Q: The target is a bacterial nucleotidyltransferase substrate binding protein like protein: MPERDEANLLALLDAARRIRRYVSEVSSADEFGSNELVFDATLMNLVVVGEMVSRLTPELRTQHPEIDWQRVKDMRNLIAHDYLGIDAEEVWQICQSDVPLLEAQLEAILRQVQAHKQ

The starting antibody Fv, numbered sequentially along each chain, is: VH: QVQLPESGPRLVKPSETLSLTCSVSGESISNSDFAWTWIRQHPGKGLEWIGNIYSKGRTDYSPSLKTRLTISIDTSKNQFYLRLNSATAADTAVYYCARLPVKLFPRTVVFLGMDVWGQGTTVTVSS VL: DIVMTQSPLSLPVTPGEPASISCRSSQSSKFLFKSIPVDWYLQKPGQSPQLLIYLTSFRFSGVPDRFSGSGSGTYFTLKISRVEAEDVGVYYCMQAKNNVFTFGQGTKVEIK

This is the structural model for those sequences.
Amino acid sequence: MPERDEANLLALLDAARRIRRYVSEVSSADEFGSNELVFDATLMNLVVVGEMVSRLTPELRTQHPEIDWQRVKDMRNLIAHDYLGIDAEEVWQICQSDVPLLEAQLEAILRQVQAHKQ
Amino acid sequence: QVQLPESGPRLVKPSETLSLTCSVSGESISNSDFAWTWIRQHPGKGLEWIGNIYSKGRTDYSPSLKTRLTISIDTSKNQFYLRLNSATAADTAVYYCARLPVKLFPRTVVFLGMDVWGQGTTVTVSS
Amino acid sequence: DIVMTQSPLSLPVTPGEPASISCRSSQSSKFLFKSIPVDWYLQKPGQSPQLLIYLTSFRFSGVPDRFSGSGSGTYFTLKISRVEAEDVGVYYCMQAKNNVFTFGQGTKVEIK
């Protein structure tokens, strides 16, 4: 199952890096919330992050309890069910702090998975 | 091979400024992938963080030392510096510099562990 | 500010047996997805500190796989699956919050 985790980690990293690129187009939560393209593209990639964490093996997730995998998944459900009620300031803060740390953690996990293949 | 020798006066009189240099070799101090850190260790005690400096000159300072503390960087000499004003006997310690890999984001920094340390230099503050 | 409390402060060990060191942070993370990361350092007798674990669970390059880090929330653990004589020294946890770094008080590991 290492190939499964590697592929899903790559997809997760791609989504996190897209979020970072998109939010770099704006400089404040107000600008973020009013830019429909950036806002919608960011939310879509947060949904991708939430979906893809559920596809990682339980073994990988239990090795890294410092990541709250369930809350990452729950964010996807919130976006899918309450899109019009999404607080742009809250999403902005997630993108500025939580997503960067998650990106670094996923990169470190990916390196471990890649090293073990060889 | 990255090396971080610390240097400076080993004896400092009370009320004077404690000044140290960390000379970096094997890595460019202007590389934005790294911050640079000062840590000290009092006799028989644990590690105490002093502060960080980034390649562009931004600093993070320990709140307990901030009012006396200046950390600076000279990219042309590949060095960074510690200055601690108004030294007292409580500043007697082994002082270390260290390399700190980072990922920089617009509003946050992710720290990846102090991966290279100097050998340490003992500074004594006494009359 | 964070206070990092290590337990035990002194840990006599027998080579070949497991060892465990804990570190408790006085503050919890407000991050949605994760805990504030913890690093672990070892200072062998007469040496500078060396990085063992970063981002809570990742071994630094060259660190033997008998070392593992884990934890979440405010409670973090460093484990050594089989202690070797070269593992003696003082172990420190460290956490950064708001770019302020705090070390634990240290755990001295020694052969009994």

A: All structures and binding outcomes here are computed, not measured.

Q: Would VL Pro37 to Trp, in CDR-L1, be a step backward?

A: Yes, predicted binding worsens sharply. The proline rests against target Leu101, where a bulky indole may not fit, though the mutant cannot be placed reliably enough to tell.

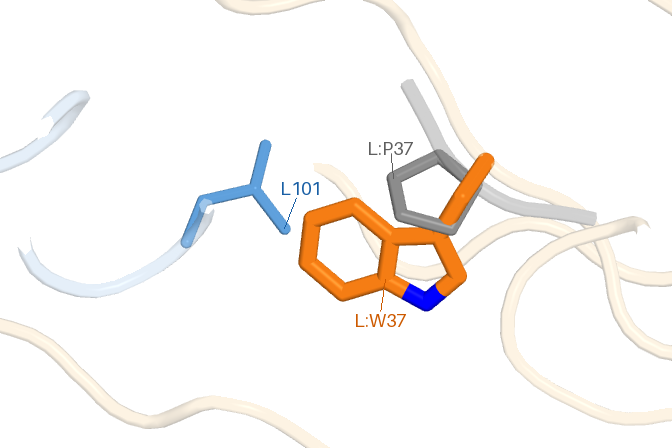
VL Pro37 to Trp beside target Leu101, with the old side chain gray, the new one orange and the target blue. The close-ups each come from a single predicted structure, whose polar contacts are dashed; a bond that most other predictions lack is treated as absent in the text.

Q: Would VL Phe31 to Leu with VL Leu55 to Phe hurt binding?

A: Yes, it's predicted to hurt badly. Originally, VL Phe31 in CDR-L1 covers target Ser97, Asp98 and Leu101, while VL Leu55 in CDR-L2 meets target Ala104. The new arrangement is uncertain, and neither mutation can be blamed alone.

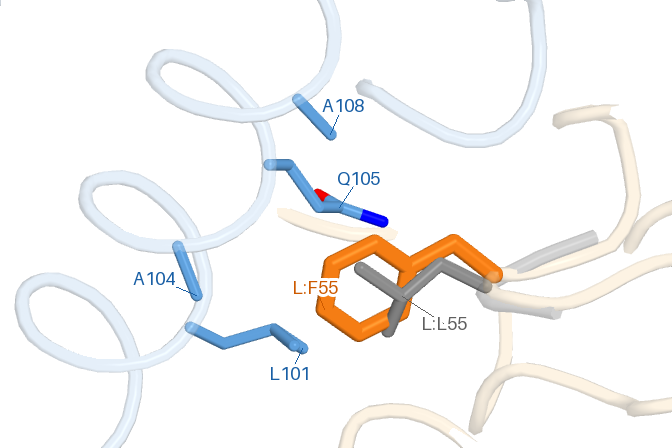
VL Leu55 to Phe near target Leu101, Ala104, Gln105 and Ala108.

Q: Does VL Phe31 to Pro with VL Tyr54 to Ala make a poorer binder?

A: Yes, a poorer one in the model. Two rings go, one from CDR-L1 and one from a framework position grazing target Ala108. Without a dependable structure, the cause stays open.

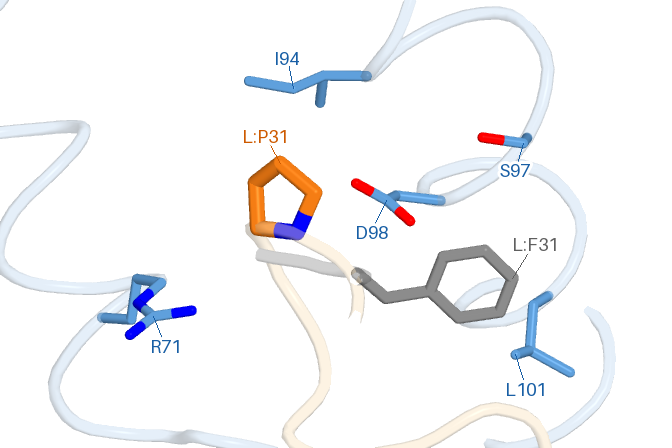
VL Phe31 to Pro near target Ser97, Asp98 and Leu101.

Q: Does VH Phe105 to Tyr with VL Leu32 to Phe give better affinity?

A: Yes, better predicted affinity, and both are kept. In CDR-H3, VH Tyr105 retains contact with target Arg20, Pro100 and Glu103 and adds a hydrogen bond to that glutamate, although VH Lys103 loses its salt bridge to it. VL Phe32 reaches beyond the leucine's packing partner, target Ile94, to Val72 and Met75, and takes over VL Phe33's backbone bond to target Asp68. Either the hydroxyl or the wider hydrophobic contact could be responsible.

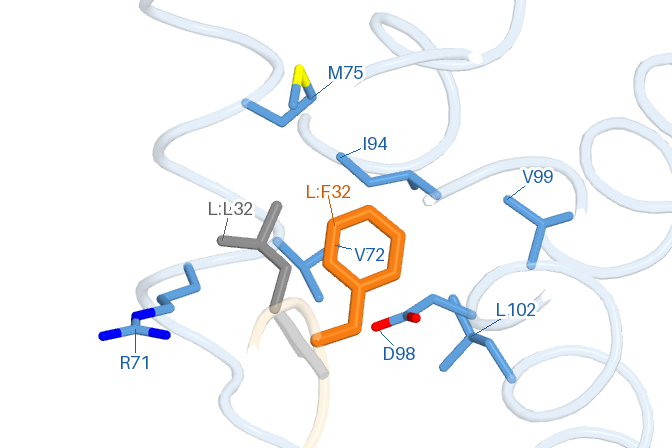
VL Leu32 to Phe near target Val72, Met75 and Ile94.

Q: Would VL Phe58 to Ile, in CDR-L2, be a step backward?

A: No, a predicted step forward, so it stays. Isoleucine holds on to target Ala108, Ile109 and Gln112 while giving up His64 and Gln105. VL Leu55 now engages target Gln105, and VL Tyr54 meets target Ala108, suggesting that the smaller side chain lets its neighbors settle closer.

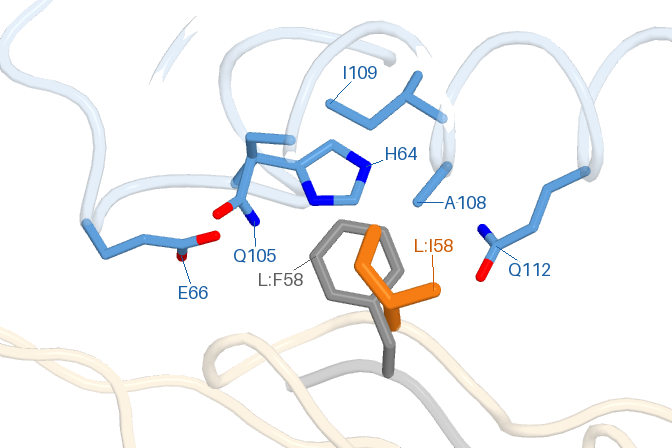
VL Phe58 to Ile near target His64, Ala108, Ile109 and Gln112.

Q: Would VL Phe32 to Tyr hurt how this binder sticks?

A: Yes, it's expected to hurt. The ring keeps target Met75 and Ile94 and gains Arg71, but leaves Leu46, Val72 and Leu102. In this version of the loop, the hydroxyl may be awkward to bury among nonpolar residues.

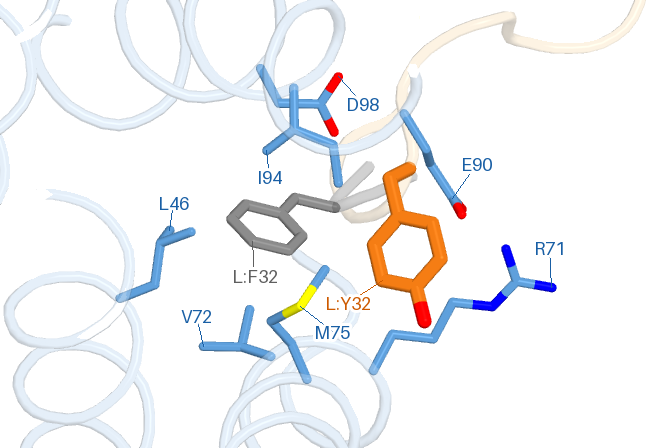
VL Phe32 to Tyr near target Leu46, Val72, Met75 and Ile94.

Q: Is the VH Tyr105 to Arg mutant a poorer binder than the best design so far?

A: Yes, far poorer by prediction. Arginine replaces the hydrogen bond to target Glu103 with a salt bridge, but brings positive charge close to target Arg20. Repulsion, or losing the ring, may outweigh the new pairing.

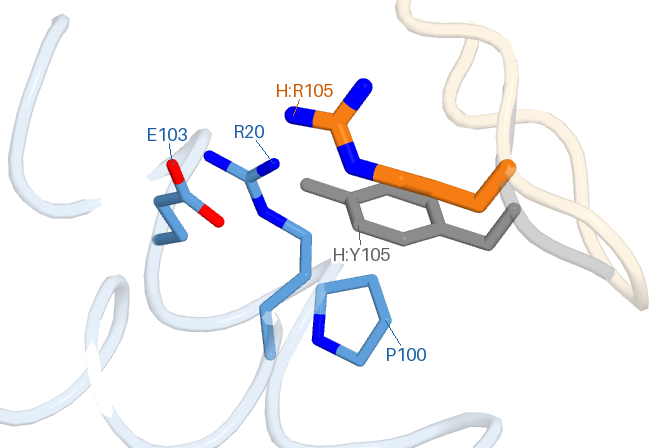
VH Tyr105 to Arg near target Arg20, Pro100 and Glu103.

Q: Does VL Phe32 to Lys improve affinity?

A: No, computed affinity is much poorer. No trustworthy placement emerges, but a charged amine probably suits the phenylalanine's greasy surroundings, including target Val72, Met75 and Ile94, very badly.

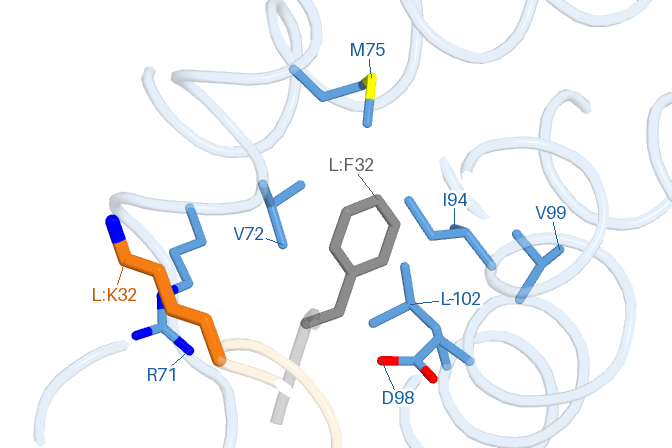
VL Phe32 to Lys, overlaid on the earlier design's pose, near target Val72, Met75 and Ile94.

Q: Would VL Lys34 to Gly, in CDR-L1, set the binder back?

A: No, it's a large predicted advance and is carried forward. Lysine lies against target Asp68 and makes a backbone bond to target Glu66; glycine hardly reaches either. VL Phe31 shifts from target Ile94 to Ser97 and Leu101, and VL Phe32 trades a backbone bond with target Asp68 for one with Arg71. Removing the long, charged side chain may let the loop seat better, even though VH Tyr105 loses its hydrogen bond.

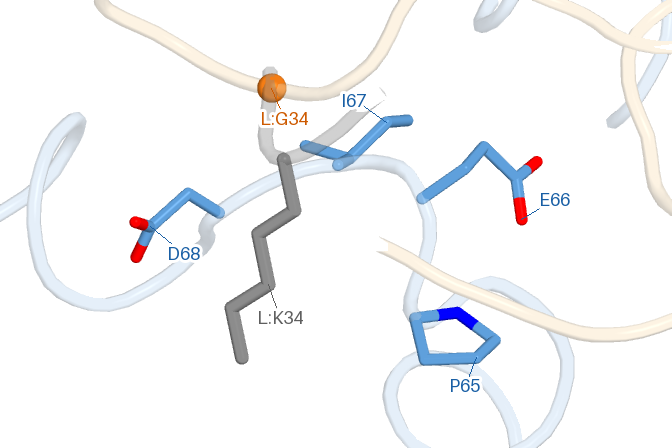
VL Lys34 to Gly near target Glu66 and Asp68.

Q: Would VL Phe31 to Tyr weaken binding?

A: No, no real effect is predicted, so phenylalanine stays. Tyrosine leaves target Ser97, reaches Leu102 and hydrogen-bonds to Gln105. Losses elsewhere, including VL Phe33's backbone bond to target Asp98, may offset this.

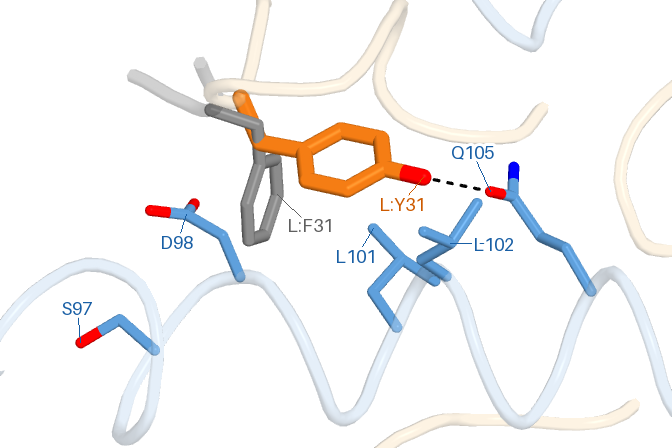
VL Phe31 to Tyr near target Ser97, Leu102 and Gln105.

Q: Does VL Phe32 to Tyr with VL Gly34 to Thr make a poorer binder?

A: No, an equivalent one in the model, and neither is adopted. Tyrosine matches the phenylalanine's current contacts with target Arg71, Met75, Ile94 and Asp98. Threonine adds hydrogen bonds to target Gln105 and the Glu66 backbone. It may compensate for tyrosine, or the rearranged loop may simply tolerate the hydroxyl.

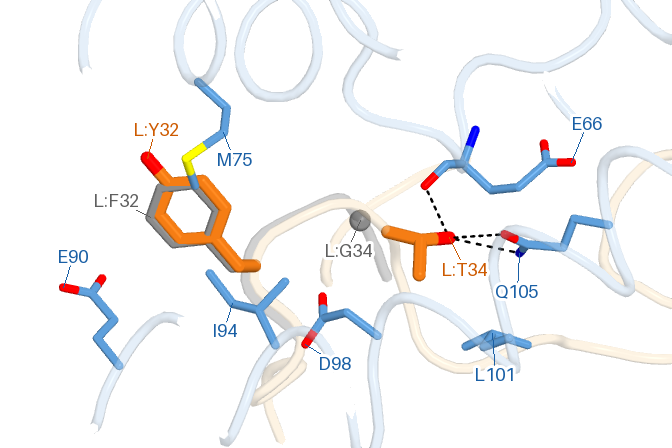
VL Phe32 to Tyr and VL Gly34 to Thr near target Glu66, Met75, Ile94 and Gln105.

Q: Does VL Phe33 to Gln with VL Ser35 to Ala, both in CDR-L1, give better affinity?

A: No, far poorer predicted affinity. Glutamine abandons the ring's site on target Arg71, Val72, Met75 and Ile94 for Leu101 and Gln105, while alanine preserves the serine's backbone bond to target Glu66. The missing ring seems the likelier cause, but the pair doesn't isolate it.

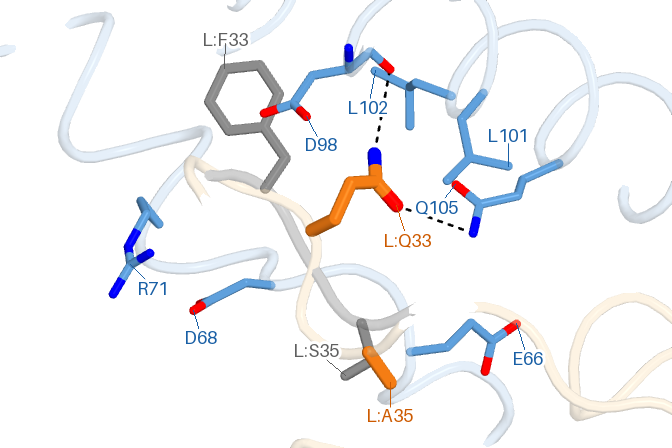
VL Phe33 to Gln and VL Ser35 to Ala near target Glu66, Arg71, Leu101 and Gln105.

Q: Would VL Phe31 to Asn be a step backward?

A: No, the prediction is more like standing still, and it isn't kept. Asparagine loses target Ser97 and only brushes Asp98 and Leu101, so this ring's packing appears dispensable.

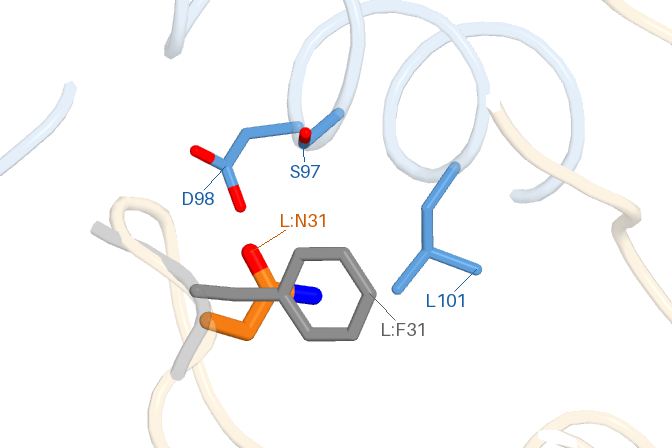
VL Phe31 to Asn near target Ser97, Asp98 and Leu101.

Q: Would VH Thr108 to Gln, in CDR-H3, hurt binding?

A: No, little change is expected, and threonine remains. Contact with target Pro100 gives way to contact with Ser97 and a hydrogen bond to its backbone, apparently an even trade.

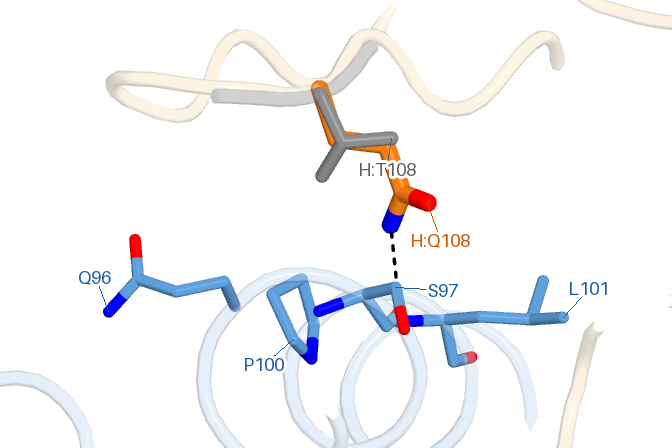
VH Thr108 to Gln near target Ser97 and Pro100.

Q: Is the VL Phe33 to Val mutant a poorer binder than the best design so far?

A: Yes, it's predicted to be far poorer. Valine keeps the backbone bond to target Asp68 and touches Val72 and Asp98, but loses Arg71, Met75, Ile94 and the bond to Asp98. Being hydrophobic seems insufficient without the ring's reach.

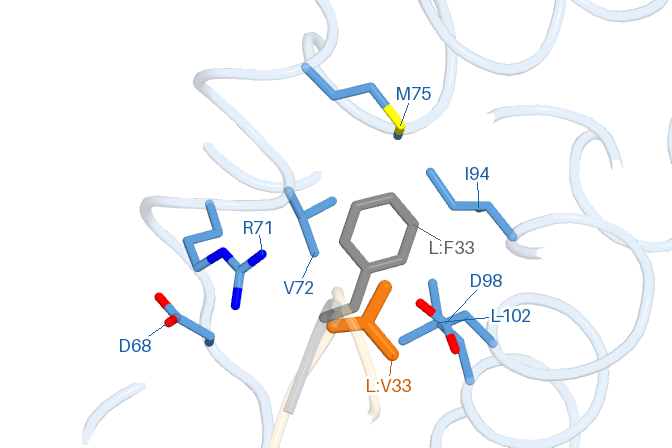
VL Phe33 to Val near target Arg71, Val72, Met75 and Ile94.

Q: Does VH Arg107 to Gln, in CDR-H3, improve affinity?

A: No, modelled affinity is about equal, so arginine stays. Glutamine still lies against target Gln96, and the lost hydrogen bond to the backbone of target Ser27 seems to matter little.

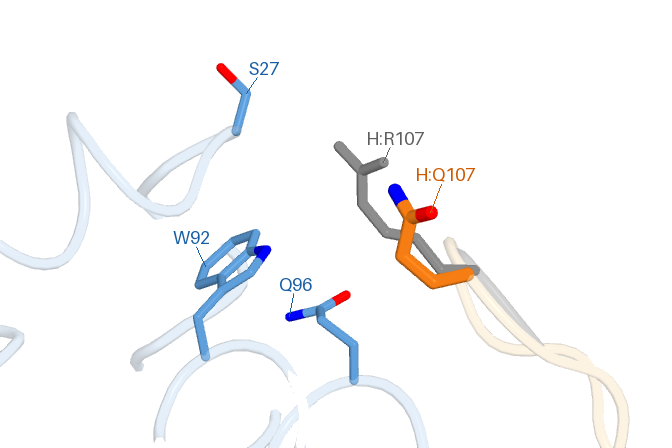
VH Arg107 to Gln near target Ser27 and Gln96.

Q: Would VL Phe31 to Glu set the binder back?

A: No, predicted binding stands about still, and the mutation isn't kept. Glutamate retains only the packing against target Leu101 and sits near the like-charged target Asp98. The contacts don't explain why this is tolerated.

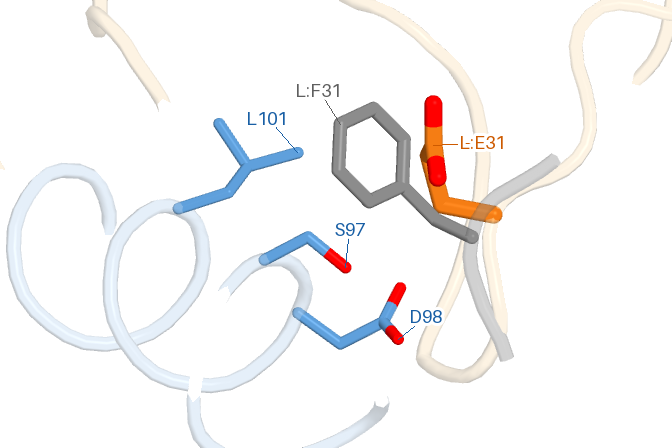
VL Phe31 to Glu near target Ser97, Asp98 and Leu101.

Q: Which design is best overall?

A: The one combining VH Phe105 to Tyr with VL Leu32 to Phe, VL Lys34 to Gly and VL Phe58 to Ile. It has a confidently modelled interface and far better predicted binding than the start: VH: QVQLPESGPRLVKPSETLSLTCSVSGESISNSDFAWTWIRQHPGKGLEWIGNIYSKGRTDYSPSLKTRLTISIDTSKNQFYLRLNSATAADTAVYYCARLPVKLYPRTVVFLGMDVWGQGTTVTVSS VL: DIVMTQSPLSLPVTPGEPASISCRSSQSSKFFFGSIPVDWYLQKPGQSPQLLIYLTSIRFSGVPDRFSGSGSGTYFTLKISRVEAEDVGVYYCMQAKNNVFTFGQGTKVEIK

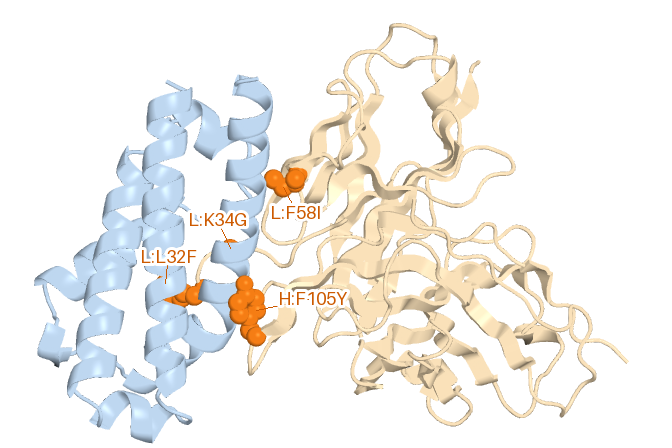
The final complex, with the target pale blue, the binder pale orange and the mutated side chains as orange spheres.

Q: What does this target want from a binder?

A: The predictions favor phenylalanines at VL 32 and 33, together covering the helical patch around target Val72, Met75 and Ile94, while the CDR-L1 backbone bonds to target Glu66, Asp68 and Asp98. They prefer glycine over lysine at VL 34, proline over tryptophan at VL 37, and a compact hydrophobic isoleucine at VL 58. At VH 105 they favor an uncharged aromatic against target Arg20 and Pro100.

VL 31 accepts varied single substitutions, and VH 107 and 108 each accept glutamine; extra hydrogen bonds don't reliably help. The changes to avoid are positive charge at VL 32 or VH 105, a smaller side chain at VL 33, and great bulk at VL 37.